The target is the plasmid stabilization system protein ParE from an unclassified Flavobacterium: MLKSVRWSSFASKDLSNLLDYLEAKWNKKVCLNFIEKLDHSIHQIQINPAQFPYFNASLQIRKCVITKHNSLFYRVTSTRIEILRLYDTRQNPNDFSF

The starting design is a minibinder of 87 residues: SALIEFLRDLIEEVEKQPMSLEELREDFRIFSKGYEIIIELYKNNKKIIKEAKKLRKRFIKIFIRKAASNGYYIISEEELEKELEEE

The site on the target takes in a strand (Val5, Arg6 and Trp7), helical stretches from Ser9 to Glu23 and from Lys28 to Ile42, and Arg80 in a loop. Its side chains are a mix of hydrophobic, polar and charged. All the structures and binding effects described here are computed, and none has been measured. The starting design, which has no reliable binding pose, is the current lead at the outset. Each mutant is made from the current lead and compared with it.

## Mutant 1

What does Glu12Pro + Lys33Ile + Ile37Val do to the starting design?

It ranks lower. Position 12 lies in the binder's first helix, and 33 and 37 in its second. Neither design docks convincingly, so contacts cannot explain the result, although proline generally disrupts helices.

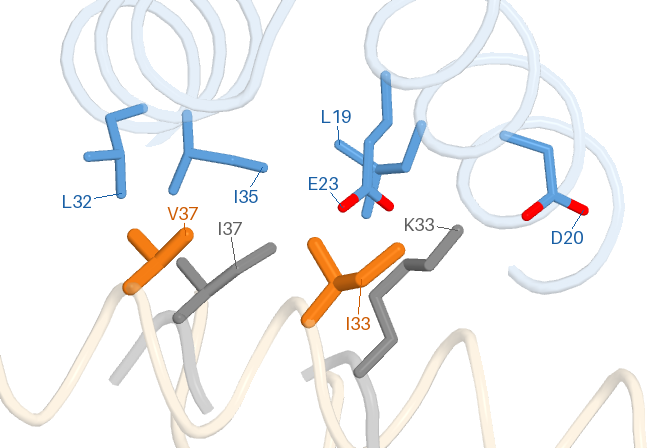
Ile37Val and Lys33Ile near target Leu19, Asp20, Glu23, Leu32 and Ile35, with old side chains gray, new ones orange and target residues blue. Only one of the repeated predictions is pictured each time, with dashes for its possible hydrogen bonds; the text follows the consensus of the predictions, so the two can differ.

## Mutant 2

How does Ala2Ile + Glu12Asp + Ile37Val compare?

This combination is expected to reduce affinity. It enlarges one side chain in the binder's first helix and shortens one in each of the first two helices. The pose remains uncertain, leaving no contacts to interpret.

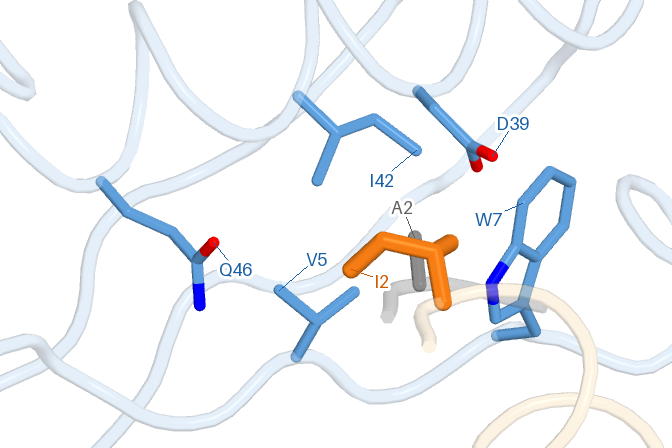
Ala2Ile near target Val5, Trp7, Asp39 and Ile42.

## Mutant 3

What follows from Glu5Asp, in the binder's first helix?

The mutant ranks higher and becomes the current lead. A credible pose now emerges, with Asp5 resting against target Val5. The charge is unchanged, so the shorter side chain may fit better beside the target's strand, though there is no earlier pose to compare.

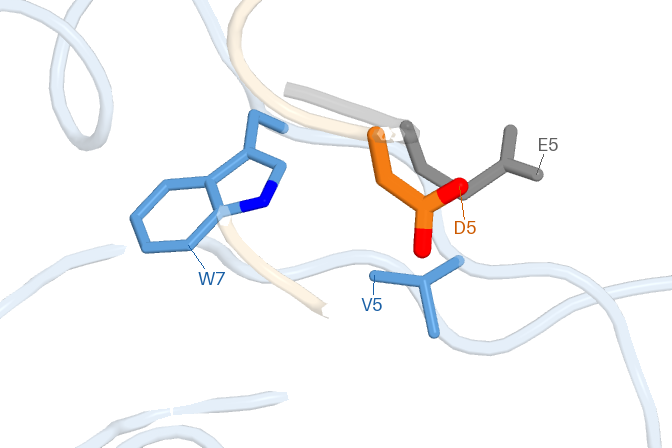
Glu5Asp beside target Val5 and Trp7.

## Mutant 4

Where does Ser1Pro + Phe6Glu + Leu41Ile rank?

Far lower, and the pose becomes uncertain again. In the current lead, binder Ser1 grazes target Asp39, Phe6 nestles against target Trp7, Ser12 and Leu15, and Leu41 lies on target Leu32, Ile35 and Glu36. Putting a charge on the largely hydrophobic patch under position 6 is a plausible cause, but the other replacements may contribute.

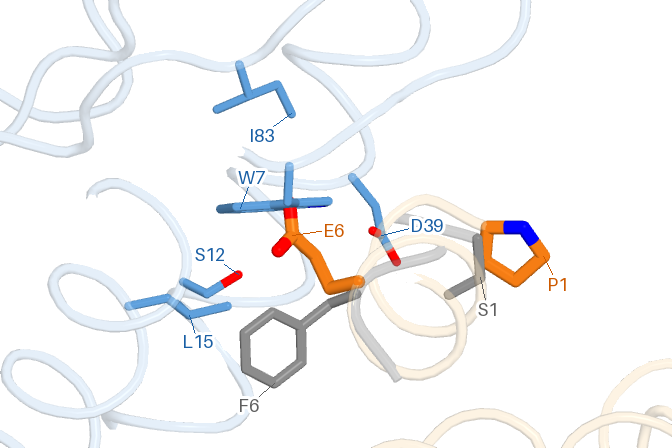
Phe6Glu and Ser1Pro, with the mutant laid onto the earlier design's pose, near target Trp7, Ser12, Leu15 and Asp39.

## Mutant 5

What is the effect of Glu13Gln + Glu36Tyr + Leu41Gln?

Affinity is expected to fall, and no dependable pose remains. Binder Glu13 only brushed target Ser9, but binder Glu36 formed a salt bridge with target Lys28, which tyrosine cannot make. Glutamine at 41 is also more polar than the leucine that covered target Leu32 and Ile35. Either change could matter.

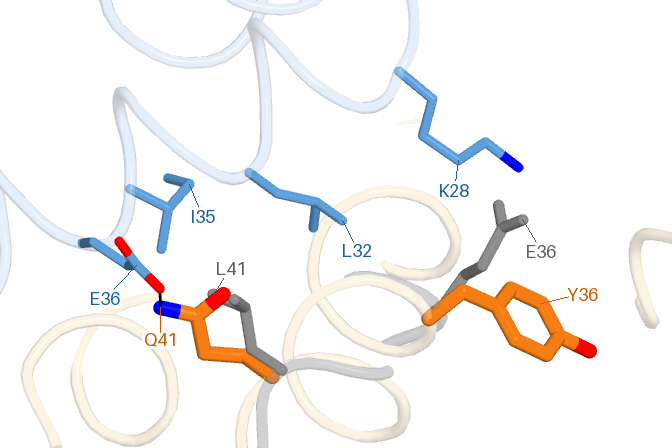
Leu41Gln and Glu36Tyr near target Lys28, Leu32, Ile35 and Glu36.

## Mutant 6

How does Ser1Leu + Arg25Lys + Arg29Glu fare?

It ranks lower, with no well-defined pose. Binder Ser1 hardly met the target and Arg25 had no lasting contact, while Arg29 paired with target Asp20. Glutamate cannot keep that salt bridge, but this mutant does not show which replacement is responsible.

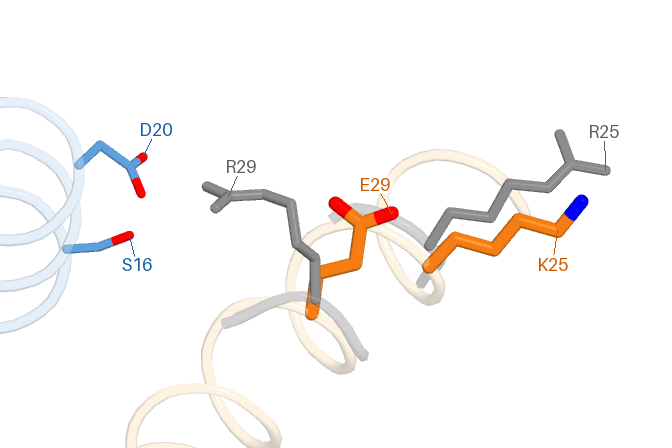
Arg29Glu and Arg25Lys near target Ser16 and Asp20.

## Mutant 7

What happens with Asp9Ser, in the binder's first helix?

This replacement is expected to enhance affinity and is carried forward. Serine keeps the aspartate's packing against target Arg6 and Trp7 and its hydrogen bond to the Trp7 backbone, but gives up the salt bridge with Arg6. Elsewhere, binder Glu12 gains a salt bridge with target Arg80, and binder Glu36 loses its bridge with target Lys28. A small hydrogen-bonding side chain seems to suit this spot better than a charged one.

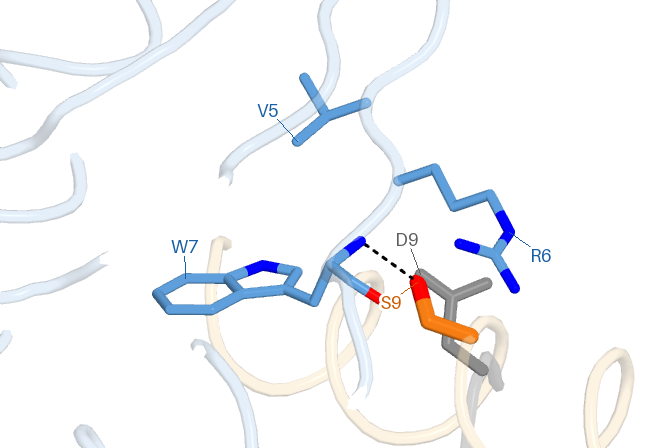
Asp9Ser beside target Val5, Arg6 and Trp7.

## Mutant 8

What does Ala2Gly + Asp5Tyr bring?

The ranking is about the same, so the current lead stays. Glycine retains the backbone hydrogen bond to target Asp39 but loses alanine's packing on target Leu38 and Asp39. Tyrosine covers target Ser4 as well as Val5. Contacts also shift along the binder's second helix, and the gains and losses may cancel.

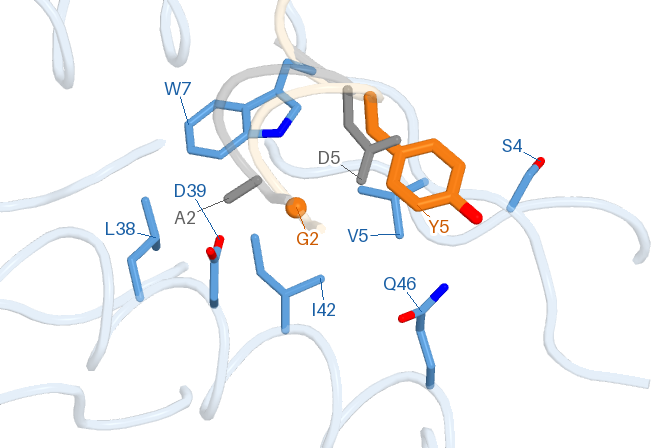
Ala2Gly and Asp5Tyr near target Ser4, Val5, Leu38 and Asp39.

## Mutant 9

How does Phe6Lys + Glu13Lys compare?

The pair ranks lower. Binder Lys6 still reaches target Trp7, Ser12 and Leu15, but brings a charge to a mostly nonpolar surface. Binder Lys13 only grazes target Ser9, to which the glutamate was hydrogen-bonded. The added positive charge may also be unwelcome near target Arg6.

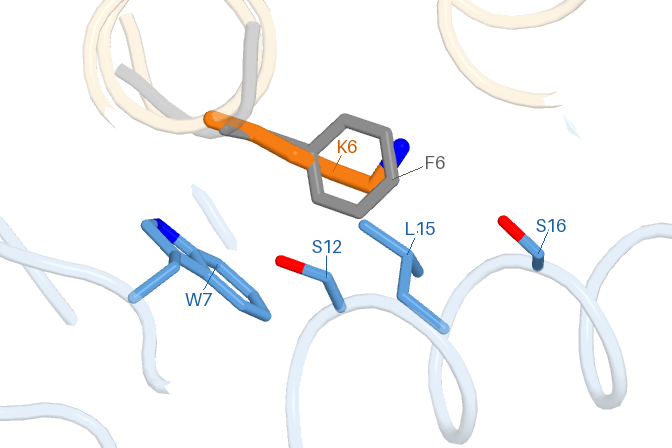
Phe6Lys near target Trp7, Ser12, Leu15 and Ser16.

## Mutant 10

What comes of Ala2Glu + Leu3Glu?

A large drop in affinity is expected, and the pose is no longer reliable. Binder Ala2 sat against target Leu38 and Asp39, and Leu3 against target Ile35. Two carboxylates probably fit poorly among these hydrophobic residues, especially with the negative Asp39 alongside.

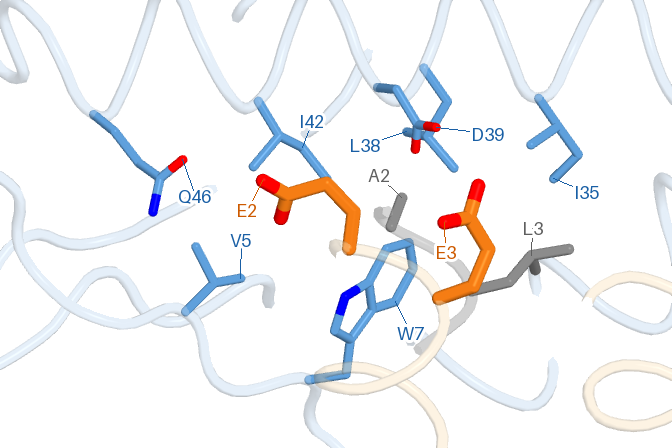
Ala2Glu and Leu3Glu near target Ile35, Leu38 and Asp39.

## Mutant 11

Where does Ile37Val + Leu41Lys, in the binder's second helix, rank?

It ranks far higher and becomes the current lead. Ile37 pressed on target Leu19, whereas Val37 lightly touches target Leu19, Cys31, Leu32 and Ile35. Leu41 lay on target Cys31 and Leu32, whereas Lys41 extends across target Leu32, Ile35 and Glu36. Binder Lys33 gains packing on target Leu19 and a salt bridge with target Glu23.

Lysine plausibly suits this spot because its carbon chain covers hydrophobic residues while its charged tip approaches an acid. The smaller valine may help the helix settle, but the two effects cannot be separated.

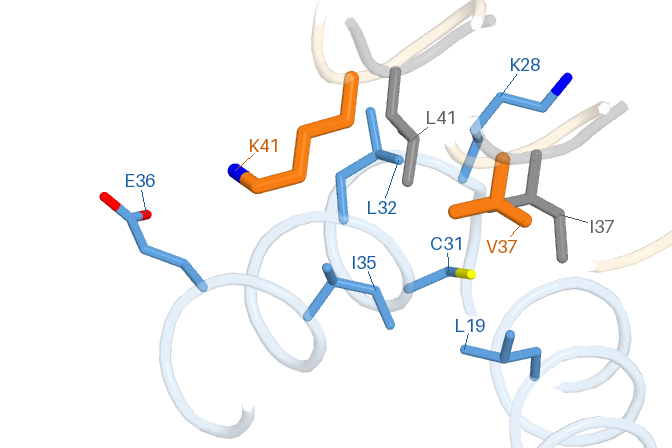
Leu41Lys and Ile37Val near target Leu19, Cys31, Leu32, Ile35 and Glu36.

## Mutant 12

What is the result of Phe6Met + Glu13Asp + Asp27Leu?

Affinity is expected to rise, and all three replacements are carried forward. Met6 meets the same target residues as phenylalanine: Trp7, Ser12 and Leu15. Asp13 keeps a salt bridge that Glu13 had formed with target Arg6, but drops the hydrogen bond to target Ser9. Position 27 has no lasting contact either way.

Binder Ala2 gains a backbone hydrogen bond to target Trp7, and binder Arg29 a hydrogen bond to target Asn17. Flexible methionine may let the helix seat better, though no single replacement can be credited.

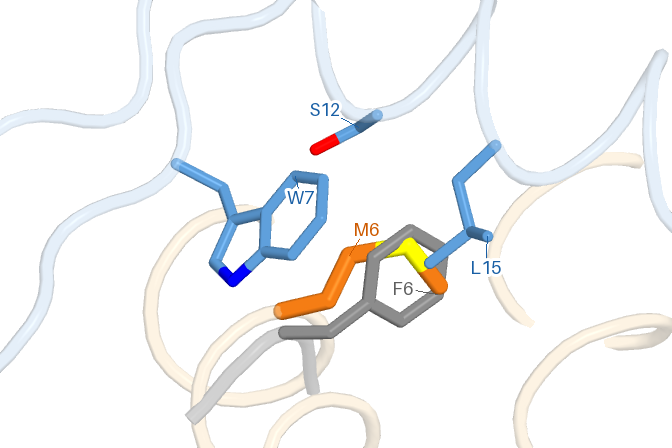
Phe6Met against target Trp7, Ser12 and Leu15.

## Mutant 13

What does Leu10Ile + Arg29Glu + Ser32Thr change?

Little change in affinity is expected, and the current lead stays. Binder position 10 skims target Ser12 either way, and position 32 stays out of steady contact. Glu29 loses arginine's hydrogen bonds to target Ser16 and Asn17 and its salt bridge with target Asp20. Binder Glu36 no longer sits close to the like-charged target Glu23, which may offset the loss.

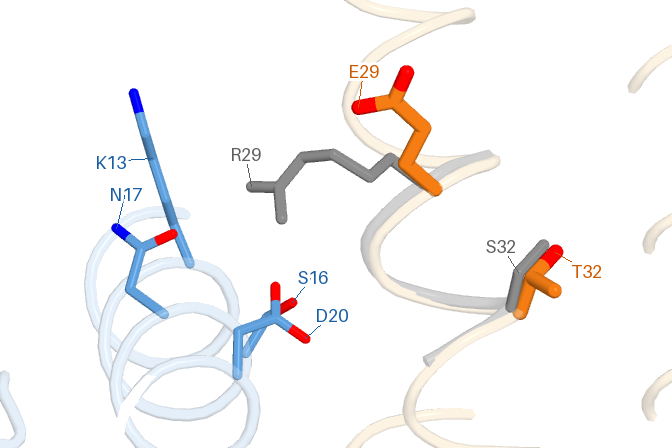
Arg29Glu and Ser32Thr near target Lys13, Ser16, Asn17 and Asp20.

## Mutant 14

How does Leu3Tyr + Glu40Gln + Lys41Met fare?

This mutant ranks far lower. Binder Gln40 has only a hydrogen bond to target Lys28, where glutamate had a salt bridge and packed against Lys28 and Leu32. Met41 keeps hydrophobic contacts but lacks the salt bridge that Lys41 makes with target Glu36 in the current lead. Tyr3 reaches beyond target Ile35 to Leu15 and Leu19, while binder Met6 loses Leu15. Lost charge pairs and crowding by tyrosine are both plausible causes.

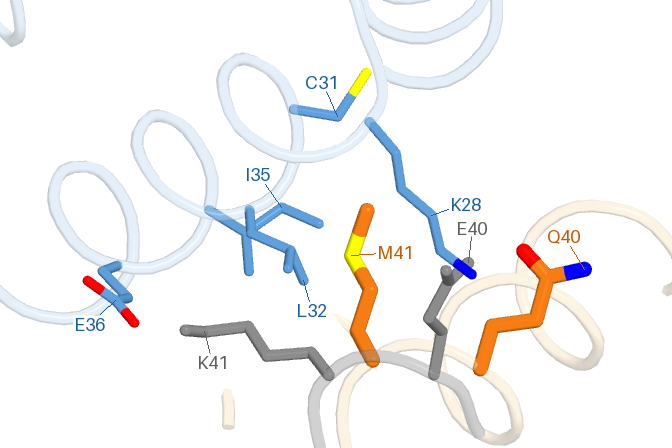
Lys41Met and Glu40Gln near target Lys28, Cys31, Leu32, Ile35 and Glu36.

## Mutant 15

What follows from Met6Leu + Glu12Ala + Lys41Glu?

These replacements are expected to reduce affinity. Binder Leu6 keeps target Trp7 and Ser12 but misses Leu15. Ala12 gives up the salt bridges with target Arg6 and Arg80. Glu41 loses target Ile35 and puts a negative charge beside target Glu36, turning an attraction into a likely repulsion. Each could share in the decline.

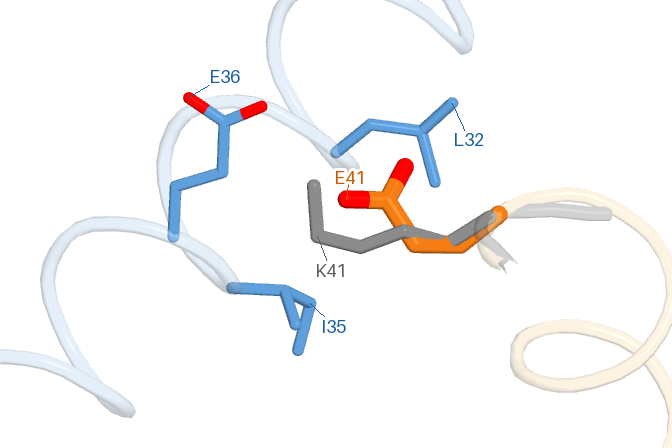
Lys41Glu near target Leu32, Ile35 and Glu36.

## Mutant 16

Where does Ser1Arg + Val37Leu rank?

It ranks below the current lead. Binder Arg1 adds a backbone hydrogen bond to target Asp39, and Leu37 presses on target Leu19, Lys28 and Ile35, where valine made only light contacts. The added contacts do not explain the decline, though leucine may be too bulky here.

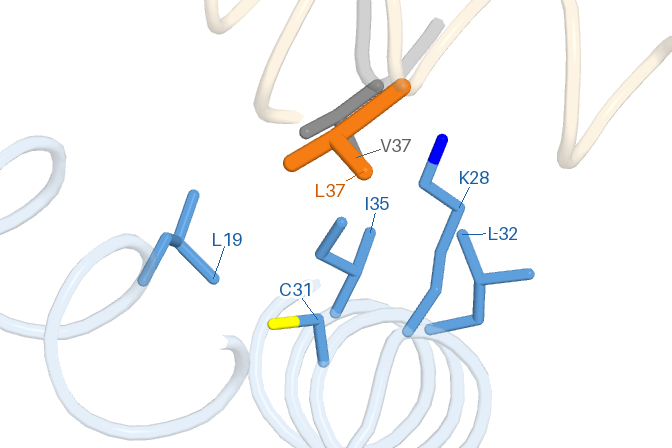
Val37Leu near target Leu19, Lys28, Cys31, Leu32 and Ile35.

## Mutant 17

What does Glu26Asp do in the binder's second helix?

It leaves the ranking essentially unchanged and is not kept. Aspartate preserves the salt bridge with target Lys13 but loses the packing against it. Binder Arg29 also lets go of target Ser16, Asn17 and Asp20. Either acid appears adequate at position 26.

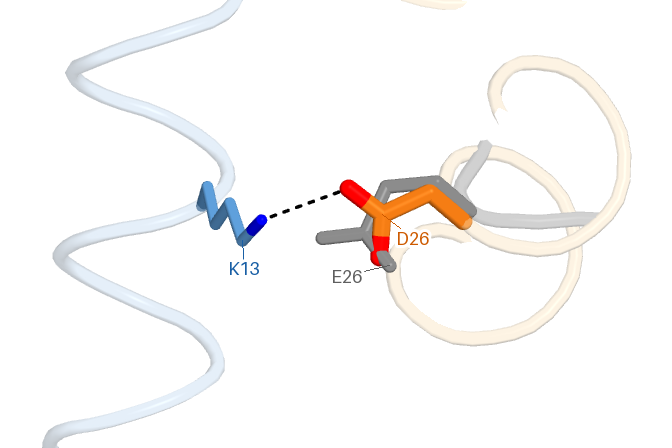
Glu26Asp beside target Lys13.

## Mutant 18

What is the effect of Arg29Glu alone?

No clear change in affinity is expected, so the current lead stays. The binder again loses its links to target Ser16, Asn17 and Asp20, and its Glu36 is again clear of target Glu23. Arginine's contacts seem to add little overall, perhaps because water competes well for such polar groups.

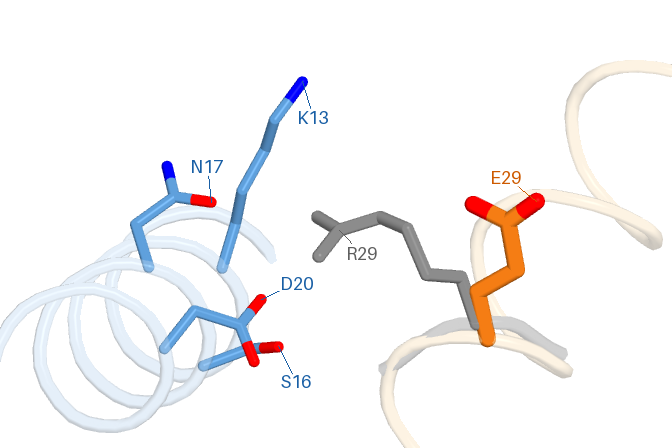
Arg29Glu near target Lys13, Ser16, Asn17 and Asp20.

## Mutant 19

How does Ser9Tyr, in the binder's first helix, compare?

It is expected to reduce affinity greatly. Tyrosine packs against target Arg6, Trp7 and Ser8 and hydrogen-bonds to Arg6, but loses serine's bond to the Trp7 backbone. Binder Ala2 also loses its backbone bond to target Trp7, Asp5 its contact with target Val5, and Glu12 its salt bridge with target Arg6. The large ring probably pushes the helix away from the strand.

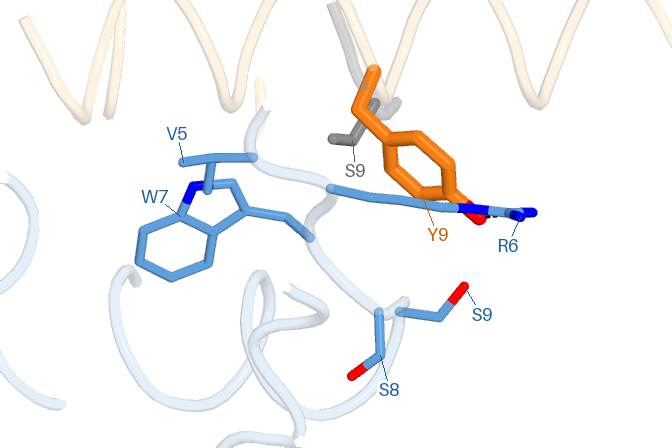
Ser9Tyr near target Val5, Arg6, Trp7, Ser8 and Ser9.

## What the target favors

The best design overall is mutant 12: SALIDMLRSLIEDVEKQPMSLEELRELFRIFSKGYEVIIEKYKNNKKIIKEAKKLRKRFIKIFIRKAASNGYYIISEEELEKELEEE

It carries Glu5Asp + Phe6Met + Asp9Ser + Glu13Asp + Asp27Leu + Ile37Val + Leu41Lys, ranks far higher than the starting design and has a confidently predicted interface.

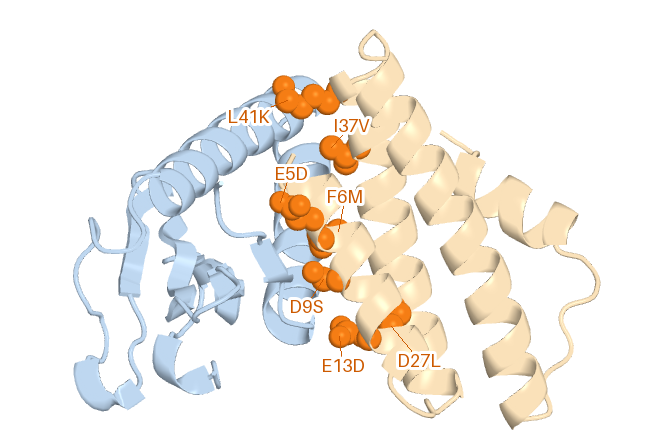
The whole final complex, with the target pale blue, the binder pale orange and side chains that differ from the start as orange spheres.

In the binder's first helix, the predictions favor a close fit along the target's strand. Asp5 and a small, hydrogen-bonding Ser9 have the clearest support, since each improved the ranking alone. Position 6 does best with methionine, which reaches target Trp7, Ser12 and Leu15. Nonpolar Ala2 and Leu3 cover target Leu38 and Ile35, while acids at 12 and 13 meet target Arg6, with Glu12 also reaching target Arg80.

In the second helix, they favor a compact valine at 37 and side chains that combine packing with complementary charge: Lys33 for target Asp20 and Glu23, Glu40 for target Lys28, and Lys41 for target Glu36. Binder Ile30 rests on target Ser12, Lys13 and Ser16, and Tyr42 hydrogen-bonds to target Asp39, though neither was varied. Position 26 accepts either acid, and position 29 tolerates a charge reversal.

The predictions argue most directly against a bulky ring at binder position 9. With less certainty, because the replacements came in groups, they also favor avoiding acids at 2 and 3, any charge at 6, a larger side chain at 37, and loss of the charge pairs at 12, 40 and 41.